Interviewer: One target arginine meets a tyrosine from each antibody chain and a light-chain aspartate. It belongs to a zinc finger Ogr/Delta-type domain-containing protein from Burkholderiaceae.

The target sequence: MKEKQESCPLCGSQAAARTRQGSYGQWVLYACDNPQCGPVEISTKARRSLREPARQAELRALARSSREHGKVPRVGFDGPRGELYVEFD

The starting antibody Fv: VH: EVQLVQSGAEVKKPGESLKISCKGSGYDFTYFRIGWVRQMPGKGLEWMGIIFPIFSDTRYSPSFQGQVTISADKSITTAYLQWSSLKASDTAMYYCARVKYFRPVPAFDLWGQGTLVTVSS VL: DIVMTQTPLSSPVTLGQPASISCRSSQSLVDNEGSTRLSWLQQRPGQPPRLLIYEASNRFSGVPDRFSGSGAGTDFTLKISRVEAEDVGVYYCMQTLQYPDTFGGGTKVEIK

Here is the predicted structure of the unmutated complex.
């Protein structure tokens, strides 16, 4: 089991981080329990695109709202369009 | 029920401003983009641009960059298309559509009914 | 920009006969995950467009099975196996591989 403590990319709080391998790259589940945030799964490609504070803030709000509904948002990166996307399981 | 409802037809004069709306309902508005498409009378479809409301990220076709503003208000699940100064050549039907580019990719799977904009002296 | 070229411009068809519409893109529409980012839309007279086919060959929900899409890379075809009166309208191909999304010029299907 590859679980590490890492800074949540959305809020900076320490979170358990679990890596999985997807078809086109790695995904990391950050089990963030900050009340102003929530669990989020982020691809390694998307992680590199999440440095803007405004994007982090919008995703924090989404993660918090998703936790209230028992959902974990997955944030990926669409290479052809050069942009982030979000989906749920 | 899942739908996009656009604001009503507009008759304007050149130089006037205009903001038309596209309200999504029956689905989670923040998980989709809203694209805008122009259809001039008797012509084909033209992609104008798109917004991802969660980030307010916009992209414009080069033909429309600087000519219109696309925006959204997540709190009322509404996207907007806006002109600061209309021209007679802006006379057209304007459609919004929701867009999802990731898998499965049913891009433009839901369309608004259209907003006819007429700009004449 | 990816240029989408449709032929024919107009396709008059006898009721019950097949119709075939061609679309060519200026570059491959296959993305990094192997999906083909090509859709077909139908616009009936006086109506907004509606999605028929996505990813080149997948029928969208509620689309009759007389509609089929095929092709790969840069060459695509929409077929209507037996044209019905309700199929009158303009058909557009559209690429969604990269911005700006672009449409073909449209093909008018009409009953002769």
């Amino acid at each position: 089991m590859k679980e590490k403590q890492e800074s949540c990319p959305l809020c900076g709080s320490q979170a358990a981080a679990r890596t999985r391998q997807g078809s086109y790259g790695q995904w990391v589940l950050y089990a963030c329990d900050n009340p102003q945030c929530g669990p989020v799964e982020i691809s390694t490609k998307a992680r590199r695109s999440l440095r803007e504070p405004a994007r982090q803030a919008e995703l924090r709000a989404l993660a918090r709202s998703s936790r209230e509904h028992g959902k974990v948002p997955r944030v990926g990166f669409d290479g052809p369009r050069g942009e982030l996307y979000v989906e749920f399981d | 029920e899942v739908q996009l409802v656009q604001s009503g037809a507009e008759v304007k004069k050149p130089g006037e401003s205009l903001k038309i709306s596209c309200k999504g309902s029956g689905y989670d508005f923040t998980y989709f983009r809203i694209g805008w498409v122009r259809q001039m009378p008797g012509k084909g479809l033209e992609w104008m641009g798109i917004i991802f409301p969660i980030f307010s990220d916009t992209r414009y076709s080069p033909s429309f960059q600087g000519q219109v503003t696309i925006s959204a208000d997540k709190s009322i699940t509404t996207a907007y298309l806006q002109w600061s100064s209309l021209k007679a050549s802006d006379t057209a039907m304007y459609y919004c559509a929701r867009v999802k580019y990731f898998r499965p990719v049913p891009a433009f799977d839901l369309w608004g009914q259209g907003t006819l904009v007429t700009v004449s002296s | 920009d990816i240029v989408m070229t449709q032929t024919p411009l107009s396709s008059p068809v006898t009721l019950g006969q097949p119709a075939s519409i061609s679309c060519r893109s200026s570059q491959s529409l296959v993305d990094n995950e192997g999906s083909t980012r090509l859709s077909w839309l139908q616009q009936r007279p006086g109506q907004p467009p509606r999605l028929l086919i996505y990813e080149a060959s997948n029928r969208f929900s509620g689309v009759p099975d007389r509609f089929s899409g095929s092709g790969a890379g840069t060459d695509f075809t929409l077929k209507i196996s037996r044209v019905e009166a309700e199929d009158v309208g303009v058909y557009y191909c559209m690429q969604t591989l990269q911005y700006p999304d672009t449409f073909g010029g449209g093909t008018k299907v009409e009953i002769k």

Designer: Every structure and outcome here is a computed prediction, not an assay result. Numbering is sequential along each chain. Antibody residues are marked heavy or light; the others, like that Arg81, are the target's.

Interviewer: How does a mutant with heavy I54V, D57S and R103D fare?

Designer: Heavy Ile54 rests against Leu62, heavy Asp57 forms a salt bridge with Arg55, and heavy Arg103 grazes Glu87. The mutant is predicted to bind worse. It has no reliable placement, so blaming the missing Arg55 partner is only an inference.

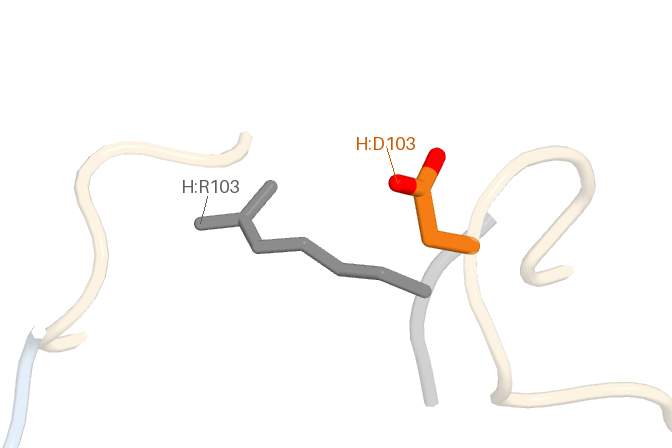
Heavy R103D overlaid on the starting pose, old side chain gray and new orange; target residues, blue in close-ups, are too distant to appear. Dashes in these pictures mark polar contacts in a single prediction; the text counts only contacts that most of the models share.

Interviewer: And light R37W with Y99L?

Designer: Light Arg37 sits near the similarly charged Arg81; light Tyr99 contacts Arg81 and hydrogen-bonds to Glu83. The pair is predicted to be harmful. The geometry is uncertain, though leucine cannot supply that hydrogen bond.

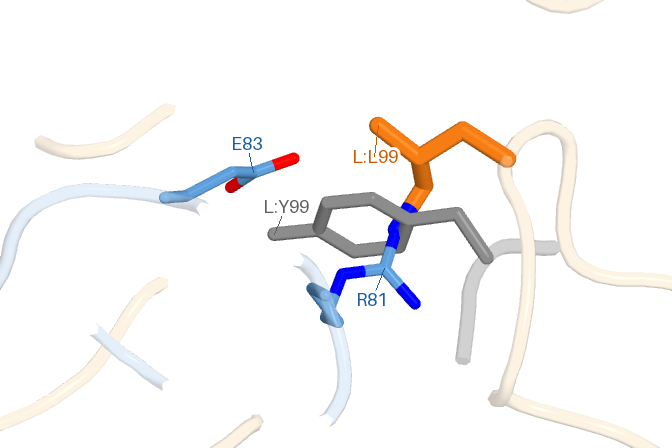
Light Y99L with target Arg81 and Glu83.

Interviewer: What about light Y99R alone?

Designer: Replacing that same tyrosine beside Arg81 and Glu83 is predicted to be very helpful, and this becomes the working design. The arginine forms a salt bridge with Glu83, which here may outweigh repulsion from Arg81. Heavy Tyr101 also shifts onto Asp78 and Tyr85, and heavy Ile54 onto Glu58.

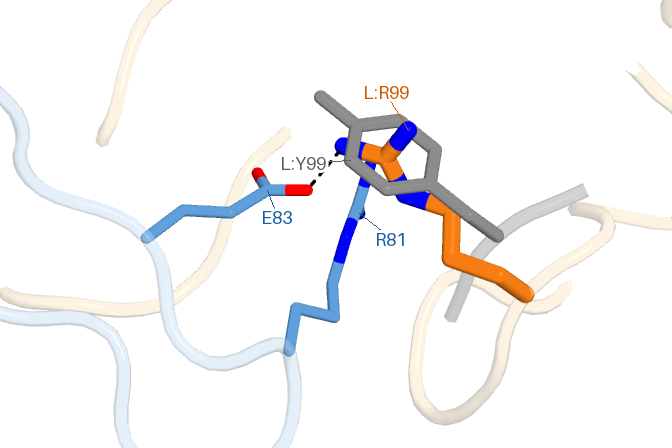
Light Y99R with target Arg81 and Glu83.

Interviewer: Heavy D57F and P104H, with light T96Q?

Designer: Heavy Asp57 pairs with Arg55, heavy Pro104 lies against Tyr24, and light Thr96 makes a backbone hydrogen bond to Arg81. Predicted binding is much worse. Histidine contacts Tyr24 and Tyr85, and glutamine keeps the backbone bond. Losing the Arg55 bridge and light Ser35's hydrogen bond to Tyr24 may be responsible.

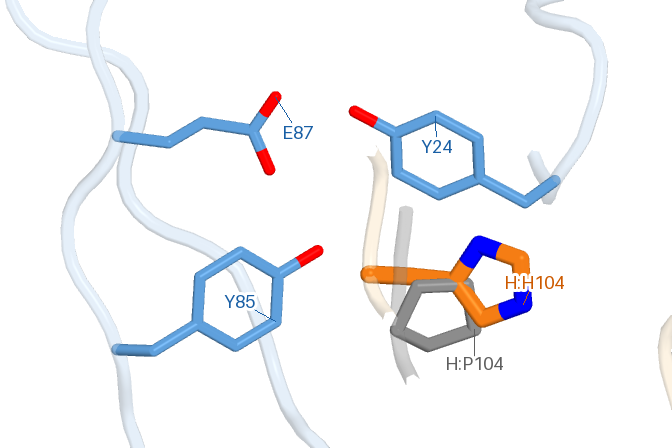
Heavy P104H with target Tyr24, Tyr85 and Glu87.

Interviewer: Heavy F55H, D57T and Y101L?

Designer: Heavy Phe55 nestles among Arg55, Glu58, Leu59 and Leu84, heavy Asp57 pairs with Arg55, and heavy Tyr101 covers Asp78 and Tyr85. This mutant is predicted to bind far worse. No dependable arrangement emerges; reduced packing and the missing charge are plausible causes.

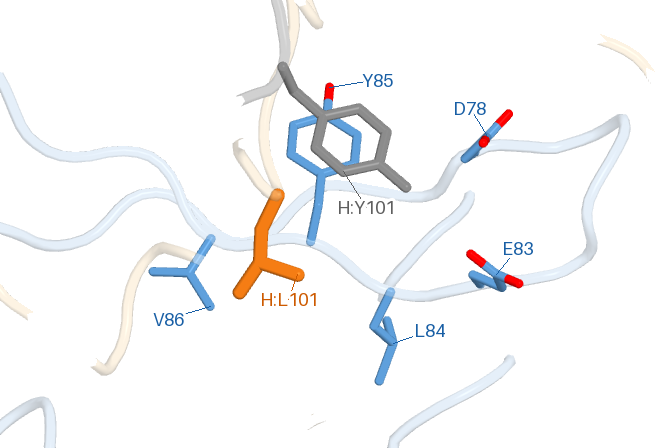
Heavy Y101L overlaid on the working pose, with target Asp78, Glu83 and Tyr85.

Interviewer: Heavy Y31P, I50L and P104E?

Designer: Heavy Tyr31 contacts Leu62, Val86 and Phe88, heavy Ile50 brushes Arg81, and heavy Pro104 meets Tyr24. Together the changes are predicted to be very harmful. The new proline retains only Phe88, leucine finds no lasting partner, and glutamate approaches Glu87, suggesting lost packing plus repulsion.

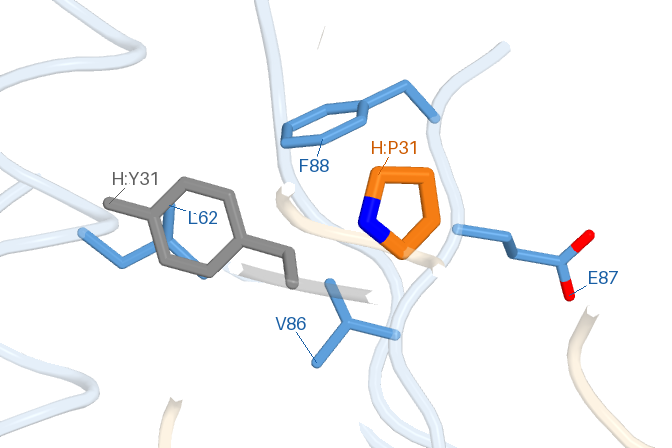
Heavy Y31P with target Leu62, Val86, Glu87 and Phe88.

Interviewer: Heavy F55L, with light S35N and T96S?

Designer: Heavy Phe55 occupies its patch around Leu59, while light Ser35 hydrogen-bonds to Tyr24 and light Thr96 to Arg81. Much worse binding is predicted. The Arg81 backbone bond survives, but leucine misses Glu58, asparagine merely rests against Tyr24, and the Arg55 bridge disappears. These losses probably add up.

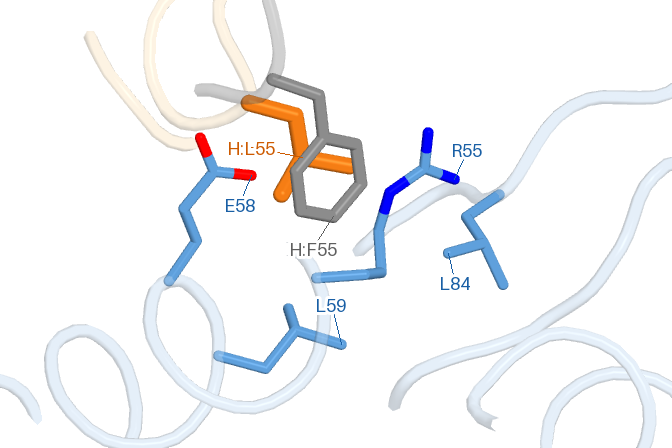
Heavy F55L with target Arg55, Glu58, Leu59 and Leu84.

Interviewer: Heavy Y101F with light E55F?

Designer: Heavy Tyr101 lies on Asp78 and Tyr85; light Glu55 just reaches Tyr24. The combination is predicted to be strongly harmful. Without a trustworthy structure, either the missing hydroxyl or the added light-chain ring could be responsible.

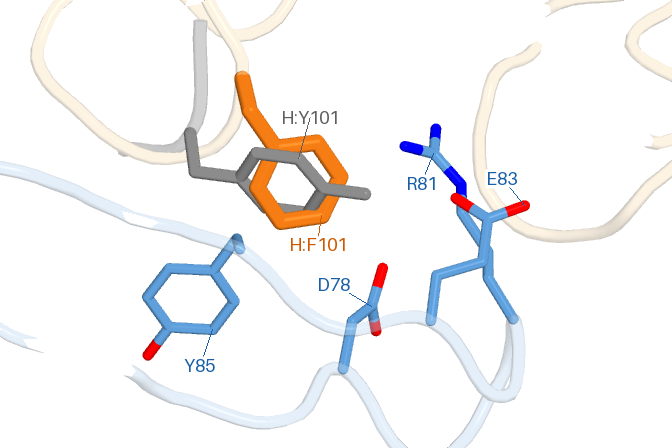
Heavy Y101F with target Asp78, Arg81, Glu83 and Tyr85.

Interviewer: What does heavy I54V do by itself?

Designer: Heavy Ile54 leans on Glu58. With valine, the antibody is predicted to bind far worse. Its placement is uncertain, and the contacts do not explain why one carbon matters so much.

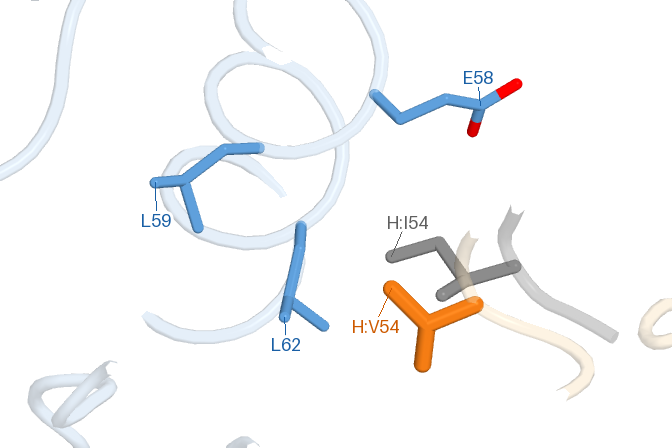
Heavy I54V with target Glu58, Leu59 and Leu62.

Interviewer: And heavy I54R with light L97I?

Designer: Heavy Ile54 meets Glu58, and light Leu97 meets Pro80. The prediction is again far worse binding, with no settled pose. Perhaps isoleucine's shape suits this helix more than an opposite charge does, but the light change clouds that reading.

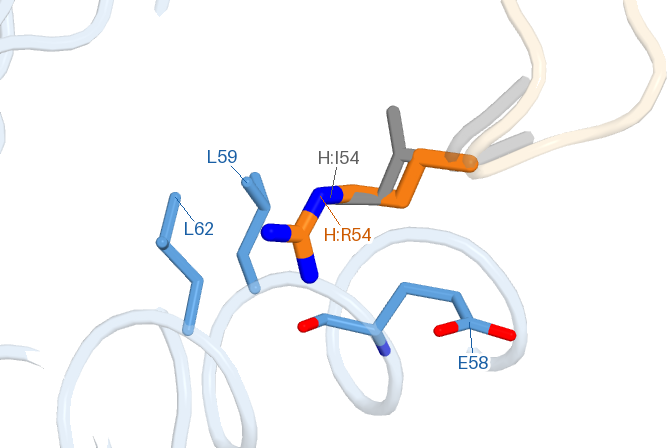
Heavy I54R overlaid on the working pose, with target Glu58, Leu59 and Leu62.

Interviewer: Heavy R33H with P104G?

Designer: Heavy Arg33 pairs with Glu83 and hydrogen-bonds to Leu84's backbone; heavy Pro104 contacts Tyr24. This mutant is predicted to bind far better and becomes the working design. Histidine keeps the Leu84 bond, glycine makes a backbone hydrogen bond to Glu87, and heavy Arg103 gains one to Ser23. Heavy Arg59 takes over the Glu83 bridge. Glycine's flexibility may let the loop settle, though neither change is isolated.

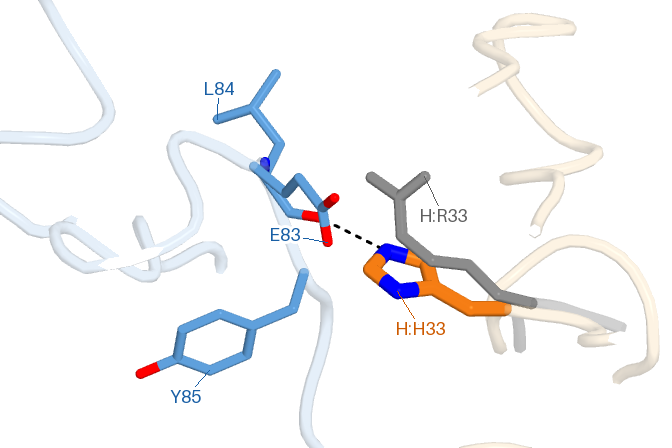
Heavy R33H with target Glu83, Leu84 and Tyr85.

Interviewer: Heavy D28L?

Designer: Heavy Asp28 skims Phe88. The change is predicted to be harmless but no improvement, so it is not kept. Leucine sits against Phe88, apparently for little net gain.

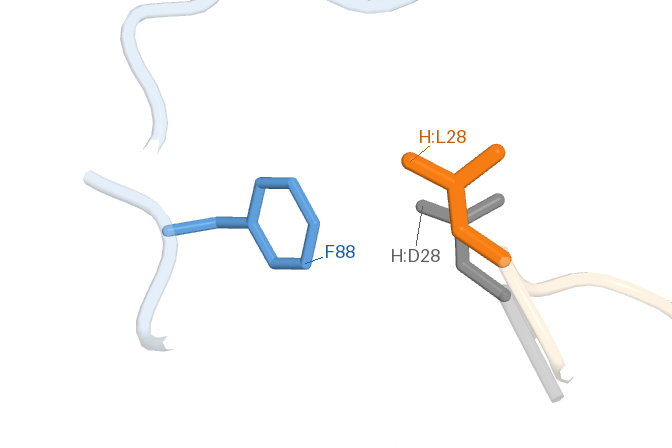
Heavy D28L with target Phe88.

Interviewer: Heavy T30L, with light L97Y and R99Y?

Designer: Heavy Thr30 has no consistent partner, light Leu97 contacts Pro80, and light Arg99 lies against Arg81 while pairing with Glu83. The set is predicted to be helpful and joins the working design. Heavy Leu30 grazes Leu62, light Tyr97 covers Pro80, and light Tyr99 hydrogen-bonds to Arg81 and Glu83. Heavy Tyr31 gains a hydrogen bond to Ser66. In these altered surroundings tyrosine may satisfy both charged residues without repulsion, but its own share is unknown.

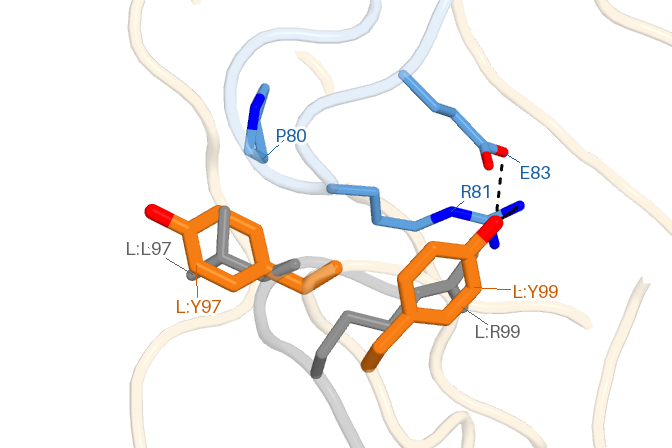
Light R99Y and L97Y with target Pro80, Arg81 and Glu83.

Interviewer: Heavy R59Y and G104M, with light R37M?

Designer: Heavy Arg59 hydrogen-bonds to the backbone of Arg81 and Gly82, heavy Gly104 bonds to Glu87, and light Arg37 now pairs with Asp78 and touches Pro80. Replacing them is predicted to be very harmful. The pose is unresolved; lost polar contacts or a crowded loop could explain it.

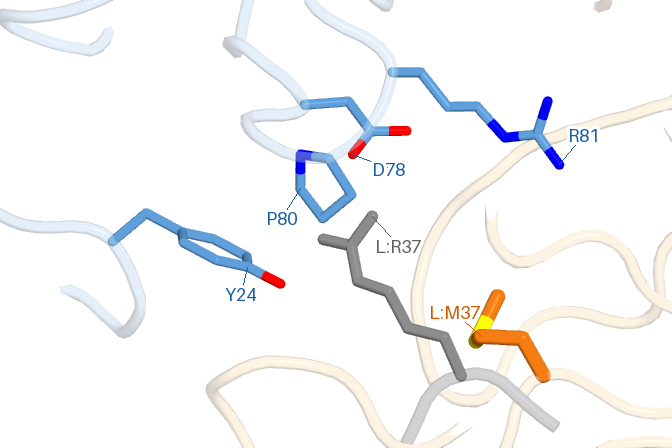
Light R37M with target Tyr24, Asp78, Pro80 and Arg81.

Interviewer: Heavy I54F with Y101A?

Designer: Heavy Ile54 contacts Glu58 and Leu62; heavy Tyr101 hydrogen-bonds to Asp78 and Glu83 and lies against Tyr85 and Glu87. The mutant is predicted to bind much worse. Phenylalanine additionally reaches Leu59 and Val86, but alanine holds nothing steadily, which probably costs more than the extra packing returns.

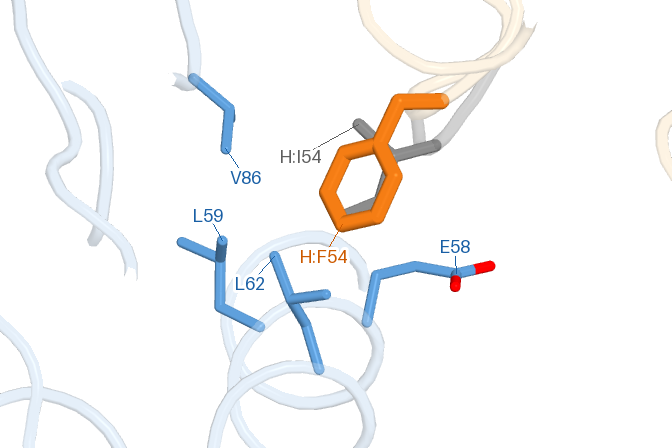
Heavy I54F with target Glu58, Leu59, Leu62 and Val86.

Interviewer: Light Q98Y?

Designer: Light Gln98 brushes Pro80 and Arg81. Predicted binding is essentially unchanged, and the working design stays. Tyrosine rests on Pro80, perhaps adding little because light Tyr97 already does.

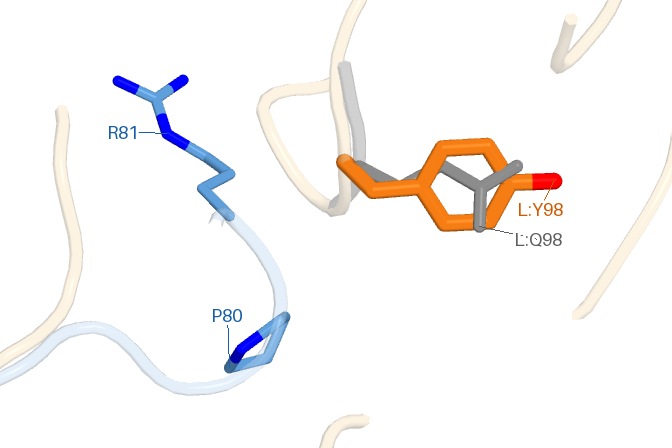
Light Q98Y with target Pro80 and Arg81.

Interviewer: Heavy D28P and G104D, with light R37K?

Designer: Heavy Asp28 now pairs with Lys71, heavy Gly104 bonds to Glu87, and light Arg37 engages Asp78 and Pro80. These changes are predicted to be strongly harmful. None of the replacements keeps a stable target contact, even the still-positive lysine, so the lost bonds are the likely cause.

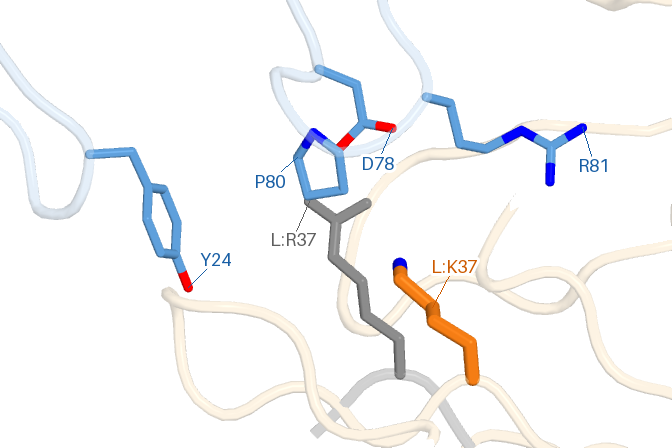
Light R37K with target Tyr24, Asp78, Pro80 and Arg81.

Interviewer: Which design ranks highest overall?

Designer: The one carrying heavy T30L, R33H and P104G and light L97Y, with light Tyr99 restored. It is predicted to bind far better than the start, with a confidently modelled interface.

Its sequence: VH: EVQLVQSGAEVKKPGESLKISCKGSGYDFLYFHIGWVRQMPGKGLEWMGIIFPIFSDTRYSPSFQGQVTISADKSITTAYLQWSSLKASDTAMYYCARVKYFRGVPAFDLWGQGTLVTVSS VL: DIVMTQTPLSSPVTLGQPASISCRSSQSLVDNEGSTRLSWLQQRPGQPPRLLIYEASNRFSGVPDRFSGSGAGTDFTLKISRVEAEDVGVYYCMQTYQYPDTFGGGTKVEIK

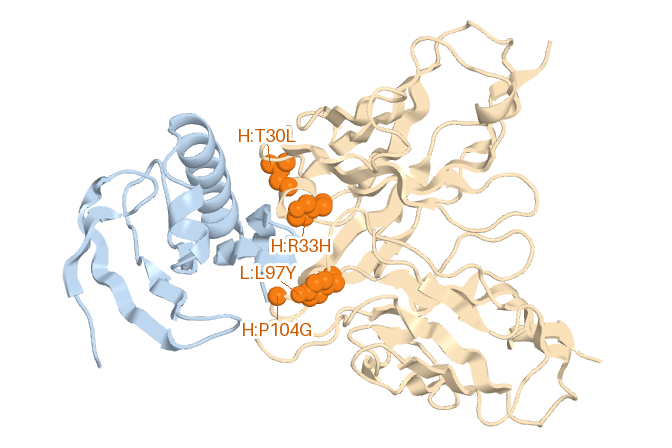
The final complex, target pale blue and antibody pale orange, with side chains that differ from the start as orange spheres.

Interviewer: What does this target want from a binder?

Designer: The predictions favor hydrophobic side chains, heavy Ile54 and Phe55, against the helix bearing Glu58 and Leu62. They favor tyrosines that both pack and hydrogen-bond: heavy Tyr31 by Phe88 and Ser66, and heavy Tyr101 by Tyr85 and Asp78. Light position 99 suits a polar partner for Glu83, arginine or tyrosine depending on its surroundings, while light Tyr97 covers Pro80.

Backbone bonds matter in the model too, with heavy His33 reaching Leu84 and a small, flexible heavy Gly104 reaching Glu87. Around them sit complementary charges: heavy Asp57 for Arg55, light Arg37 for Asp78, and light Asp101 for Arg81.

The predictions disfavor shortening heavy Ile54. Less certainly, because those changes come in groups, they disfavor replacing heavy Tyr31, Phe55 or Tyr101, breaking the Arg55 or Asp78 bridges, and putting bulky or acidic residues at heavy position 104.